# Mutating a minibinder against a DUF3892 domain-containing protein

The target was a DUF3892 domain-containing protein from Pseudomonadota.

Target sequence: MADFCITAVTYNKDREHIEYVQVREEQGKTLGAPRTVSRAFVADLIRLGKATFQTRTKADNTWKLGAQVHLIDDVYLTTDRNSTERDNLGHLPEF

Starting minibinder: NRDDSELVRLVLRWVRETRRTEDPPRRDDLLDLIEVILERYPGEFSDKFKARVYAFLARRRRQ

Here is the predicted structure of the unmutated complex.
């Protein structure tokens, strides 16, 4: 179980990478409030090994677990350890 | 030295970012996240450092 989850993303104007993410603290049976932070904040925490992140999507009125989030090039987020594609968290909602 | 750690420098950069964030809801989210990190990893920060950051957070939230 990760420390936080990511539930939504905003891409930059060129749609080349994620600029902001919506994160929630994992609290066991519940999730914390949604907070919008930069992708760089999430990447910094993962890079330092201080926090772990996973994705979640809402389906059937529940937050379904996605996948663990990893870094590419120390700054971009992915859920696919075998991909070189930058900022790929699957098909999270955009905000 | 704990106050020289990369995590401390990261928190200080985040604090600086809250001054440049023009959107109050996004700023407040960042302030809340900084607080979460300080509380979640208390052994990574000195008491003096935490007190200074908490004082800053309280002041910034009033603006």
């Amino acid at each position: 179980m990760a420390d936080f989850c990511i539930t939504a993303v905003t891409y930059n104007k060129d749609r080349e990478h994620i600029e902001y993410v919506q994160v929630r603290e994992e609290q066991g049976k519940t999730l914390g409030a949604p907070r919008t932070v930069s992708r760089a904040f999430v990447a910094d925490l993962i890079r330092l090994g201080k926090a772990t992140f996973q994705t979640r999507t809402k389906a059937d009125n529940t937050w379904k677990l996605g996948a663990q989030v990893h870094l590419i090039d120390d700054v971009y987020l992915t859920t696919d350890r075998n991909s070189t594609e930058r900022d790929n968290l699957g098909h999270l909602p955009e905000f | 030295n704990r106050d020289d750690s990369e995590l401390v420098r990261l928190v200080l950069r985040w604090v600086r970012e809250t001054r440049r964030t023009e959107d109050p809801p996004r700023r407040d989210d960042l302030l809340d996240l900084i607080e979460v990190i300080l509380e979640r990893y208390p052994g990574e920060f000195s008491d003096k450092f935490k007190a200074r950051v908490y004082a800053f957070l309280a002041r910034r939230r009033r603006q």

All structures were modelled, and effects on binding were predicted from those models rather than measured.

## L33->V

L33->V, in the binder's second helix, increased predicted affinity and became the best design so far. Leucine had rested against the target's V37, whereas valine met F4, R35 and F41. Contact with these aromatic rings may have helped, as may new polar links from binder W14 to target D44 and binder D29 to target R35.

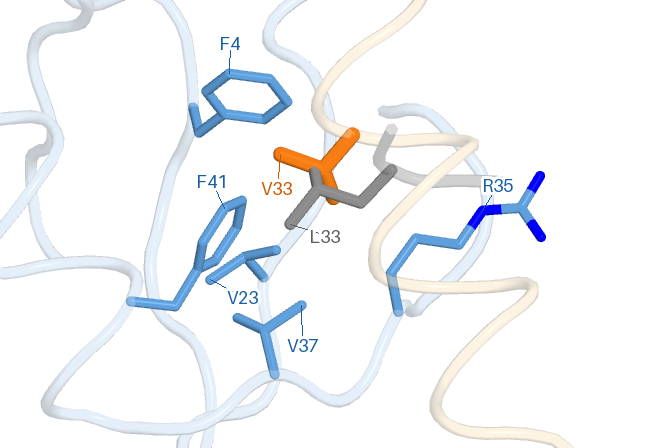
L33->V with the old side chain gray, the new one orange, and target residues including F4, R35, V37 and F41 blue. Here and below, any dashes link polar atoms that lie close in one sampled model; only those that persist from model to model count as bonds in the text.

## D29->N

With D29->N, also in the second helix, predicted affinity decreased sharply, and the mutation was dropped. Aspartate had formed a salt bridge with the target's R35 and a hydrogen bond to its T36 backbone. Asparagine is similar in shape but neutral, suggesting that charge mattered, although the variant could not be docked reliably.

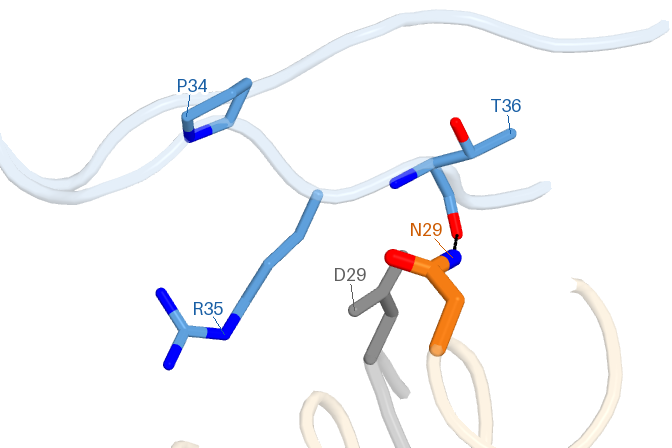
D29->N beside target P34, R35 and T36.

## V36->I

V36->I left predicted affinity essentially unchanged, so valine stayed. Both side chains lay against the target's F4 and E25, and the extra carbon found no new partner. Binder D29 lost its salt bridge to target R35 without evident cost, so that bridge alone may not explain the value of D29.

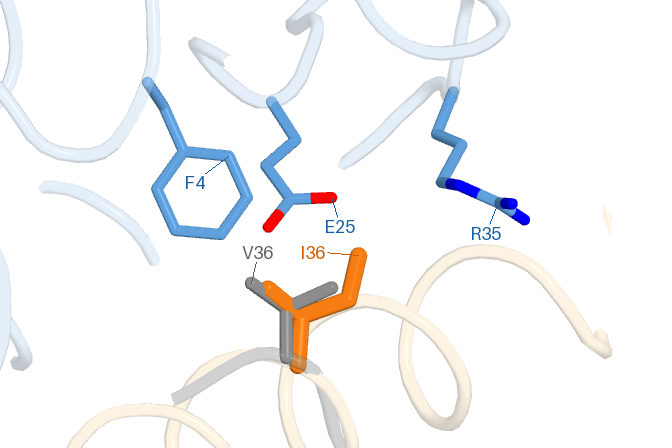
V36->I with target F4, E25 and R35.

## I34->A

The I34->A variant was expected to be a much weaker binder and was discarded. Isoleucine had leaned on the target's F41 from the second helix. Alanine may have removed hydrophobic support for the interface or the binder's own fold, but no dependable model of the complex emerged.

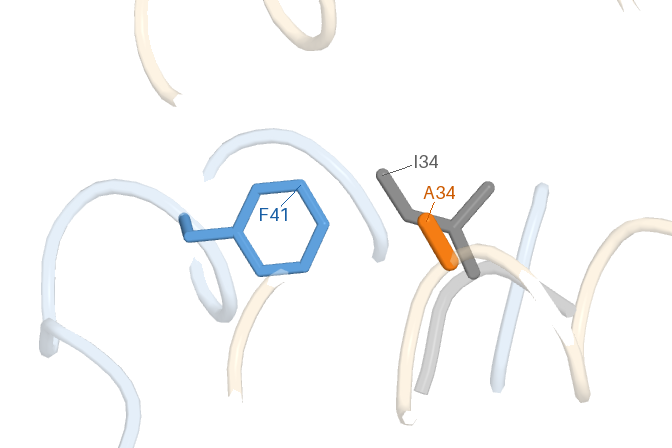
I34->A next to target F41.

## D29->F, Y41->Q and F45->W

Together, D29->F, Y41->Q and F45->W greatly decreased predicted affinity, and none was kept. Binder D29 had engaged the target's R35 and T36, while loop residues Y41 and F45 had touched its D3 and K50, respectively. Losing the aspartate was again a plausible cause, but the variant's placement was uncertain and the effects could not be separated.

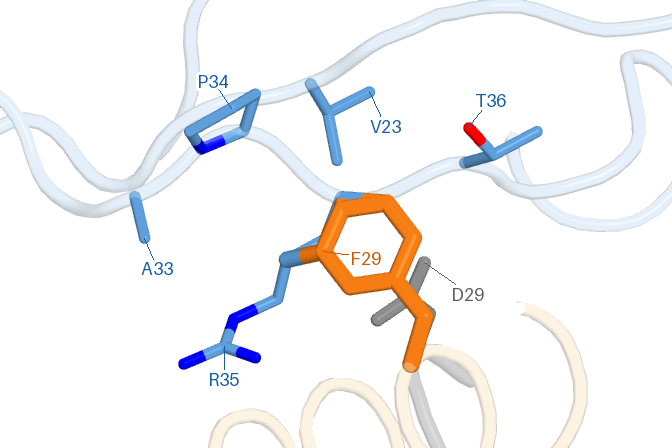
D29->F near target V23, P34, R35 and T36.

## W14->R

Predicted affinity decreased with W14->R in the first helix, so tryptophan remained. Its ring had contacted the target's F41 and D44, hydrogen-bonding to the latter. Arginine touched A40 and F41 and formed a salt bridge with D44. That pairing may have added little because binder R13 was already available to the same aspartate.

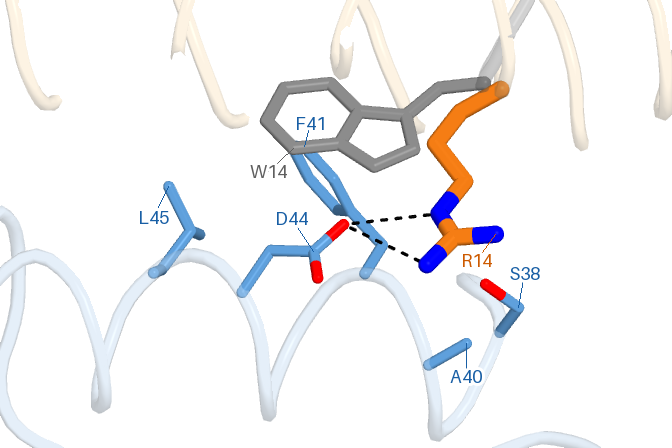
W14->R with target A40, F41, D44 and L45.

## V33->M

V33->M gave a variant expected to be a stronger binder, and it became the best design so far. Methionine retained valine's contacts with the target's F4, R35 and F41 and also reached V23 and V37. Its long, flexible side chain probably filled this largely hydrophobic patch more completely than leucine or valine had.

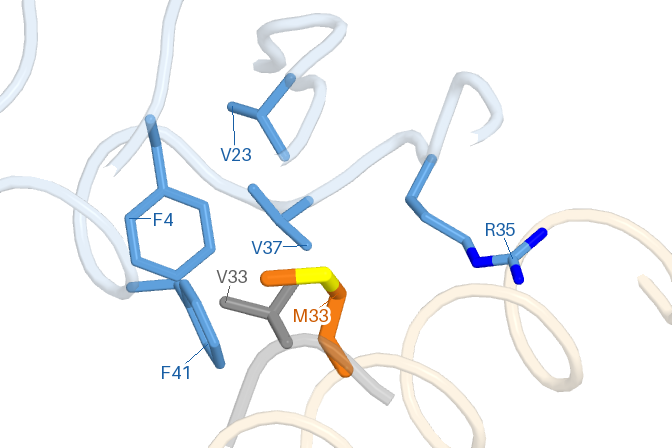
V33->M among target F4, V23, R35, V37 and F41.

## E6->G, D32->Q and Y41->R

A large decrease in predicted affinity followed E6->G, D32->Q and Y41->R, and the set was rejected. Glycine, which tends to destabilize helices, gave up most of the first helix's contact with target L48 at position 6. Glutamine lost the salt bridge to target R35. Arginine kept the hydrogen bond to the target's K50 backbone and added a salt bridge with D3, apparently too little to compensate.

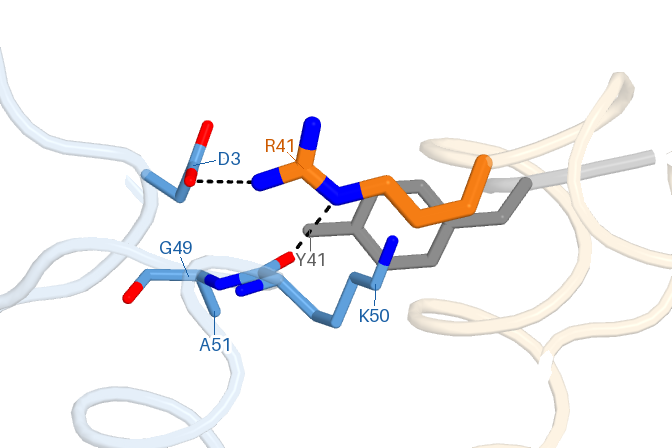
Y41->R with target D3, G49, K50 and A51.

## R26->I

R26->I made no appreciable difference to predicted affinity and was not adopted. Both residues sat against the target's Y20 from the second helix, suggesting that this contact did not require a positive charge.

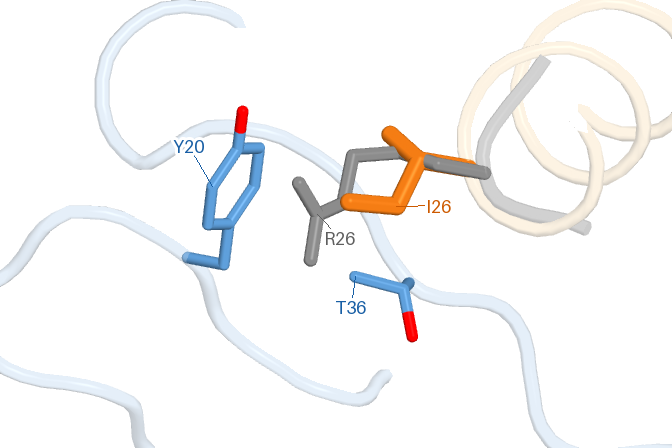
R26->I beside target Y20 and T36.

## I37->L

The second-helix variant I37->L was expected to be a weaker binder, so isoleucine was retained. Isoleucine had touched the target's L45, while leucine touched F4 and F41 as well. The contacts did not explain the loss: having more neighbors did not guarantee a better fit.

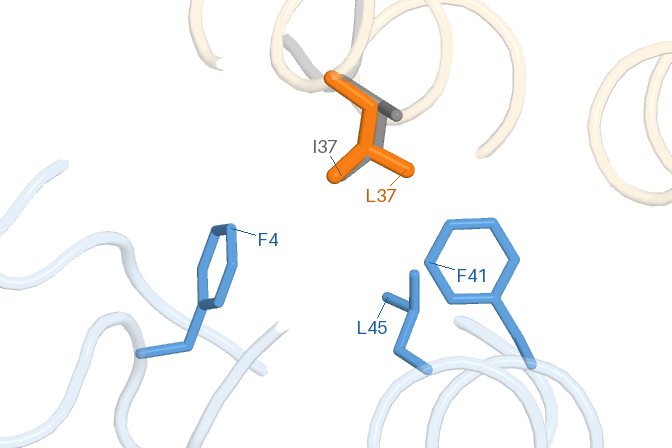
I37->L among target F4, F41 and L45.

## D32->E

Lengthening the side chain with D32->E decreased predicted affinity, and the mutation was set aside. Glutamate still lay against the target's R35 but lost aspartate's salt bridge, even as binder D29 regained one. The extra carbon probably put the charge in a less useful position.

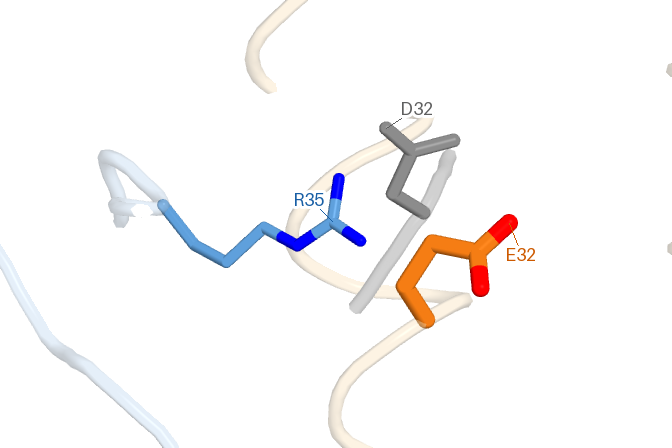
D32->E facing target R35.

## D32->Q

On its own, D32->Q was expected to make a far weaker binder, and aspartate stayed. Like glutamate, glutamine touched the target's R35 without a salt bridge, but it also lacked negative charge. The pair suggested that both length and charge mattered. This mutation could also have accounted for much of the earlier loss alongside E6->G and Y41->R.

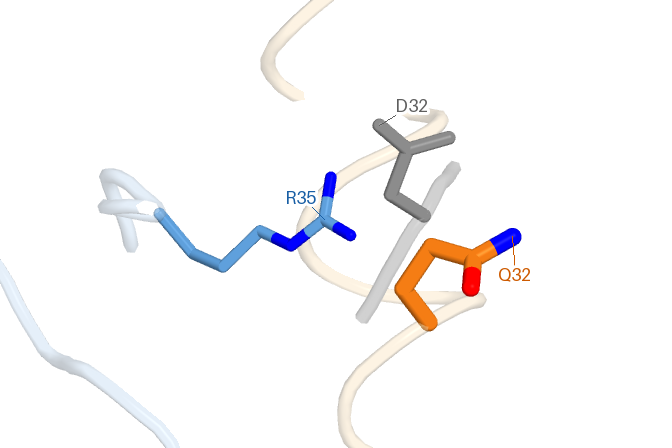
D32->Q facing target R35.

## W14->F

W14->F decreased predicted affinity and was not carried forward. Phenylalanine met the target's F41 and L45 just as tryptophan had in the best design so far. The contacts offered no clear reason, but an aromatic ring alone evidently did not reproduce tryptophan's contribution.

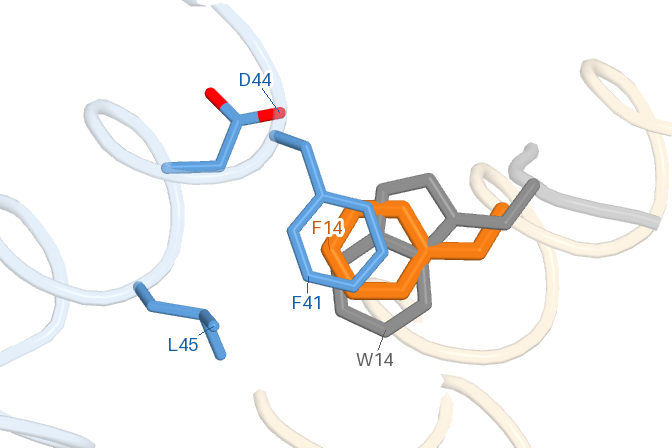
W14->F near target F41, D44 and L45.

## R26->I, V36->R and R40->K

Combining R26->I, V36->R and R40->K in the second helix yielded what was expected to be a weaker binder, and all were dropped. Isoleucine still touched target Y20. Arginine at 36 traded packing on target F4 for a salt bridge with E25, while lysine at 40 kept the bridge to E25 but lost the one to D3. Since R26->I alone had changed little, the other two were the likelier causes.

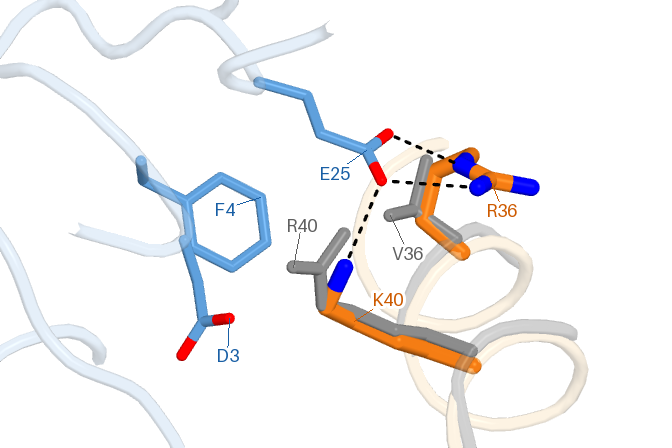
V36->R and R40->K with target D3, F4 and E25.

## R13->K, W14->N and Y41->L

Predicted affinity increased with R13->K, W14->N and Y41->L, making this variant the best design so far. Lysine preserved the salt bridge with target D44. Asparagine touched target F41 but not L45, and leucine only grazed target K50, losing tyrosine's hydrogen bond to its backbone.

Meanwhile, binder L10 gained contact with target F41 and L45 while leaving L48, and binder E6 paired with target R47. Smaller side chains may have let the first helix settle differently, though no single mutation could be credited.

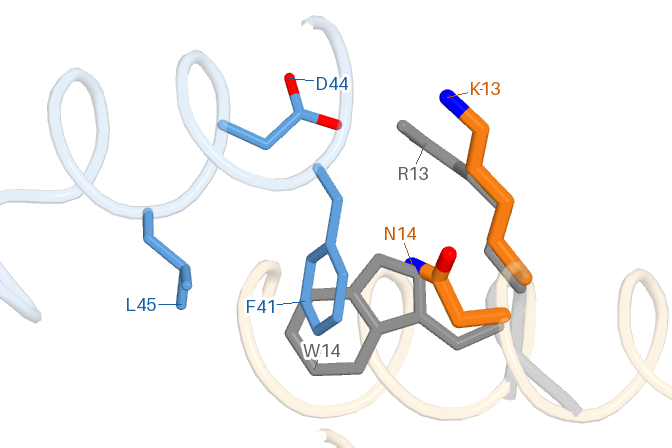
R13->K and W14->N with target F41, D44 and L45.

## L41->F

The loop mutation L41->F decreased predicted affinity substantially, so leucine was kept. Leucine had brushed the target's K50, whereas phenylalanine rested on D3. Binder E44 lost its salt bridge to target K50, and binder R40 its contact with target F4, suggesting that the ring disturbed its neighbors.

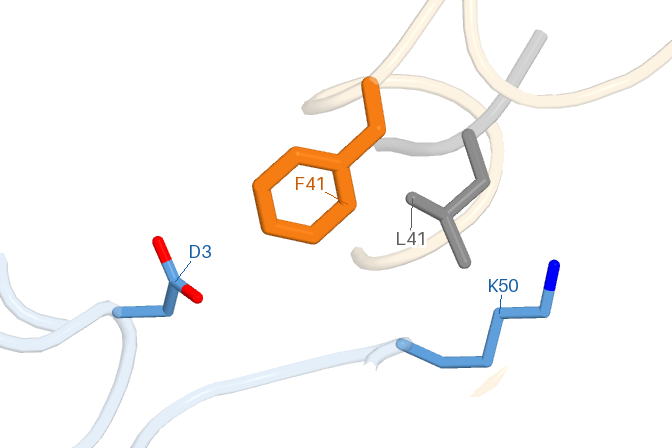
L41->F with target D3 and K50.

## E44->Q

E44->Q, in the same loop, was expected to produce a much weaker binder and was rejected. Glutamate had formed a salt bridge with the target's K50, which neutral glutamine scarcely reached. Binder L7 also lost contact with that lysine, and binder E6 its bridge to target R47, so the charge may have helped position the first helix too.

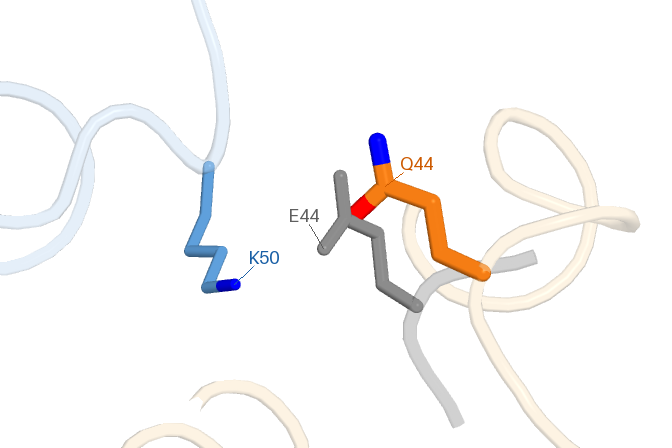
E44->Q near target K50, with the old binder overlaid on the new pose.

## The resulting design

The best design overall carried R13->K, W14->N, L33->M (by way of valine) and Y41->L. It was expected to be a much stronger binder than the starting design, and its interface was modelled with confidence.

Final sequence: NRDDSELVRLVLKNVRETRRTEDPPRRDDLLDMIEVILERLPGEFSDKFKARVYAFLARRRRQ

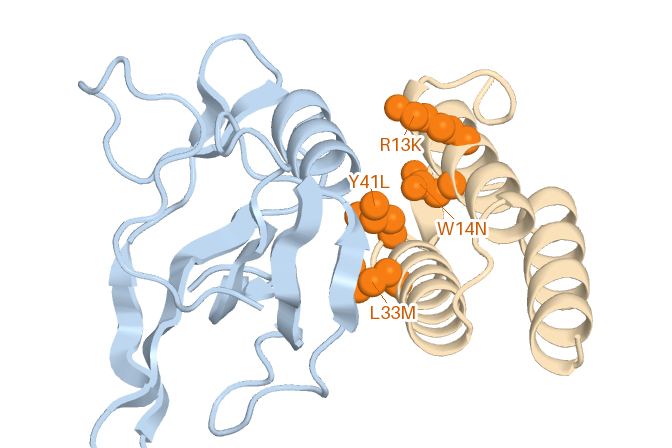
The final complex, with the target pale blue, the binder pale orange and side chains that differ from the start as orange spheres.

## What the predictions favor

The predictions favor a hydrophobic center against the target's F4, V23, V37, F41 and L45. Binder position 33 did best with flexible methionine, supported by isoleucines at 34 and 37 and valine or isoleucine at 36. L10 and L30 also covered target F41, though neither was varied.

Around that center, they favor complementary charges on the binder: aspartates at 29 and 32 by target R35, and glutamate at 44 by target K50. The final model also paired binder R40 with target D3 and E25, K13 with D44, and E6 with R47. Asparagine at 14 and leucine at 41 were supported only in combination with K13, while position 26 accepted arginine or isoleucine.

The predictions argue against neutralizing binder positions 29, 32 or 44, lengthening D32, shrinking I34, or placing leucine at 37 or phenylalanine at 41. A new salt bridge or extra contact was not enough by itself, so each should be weighed against what the rest of the interface gives up.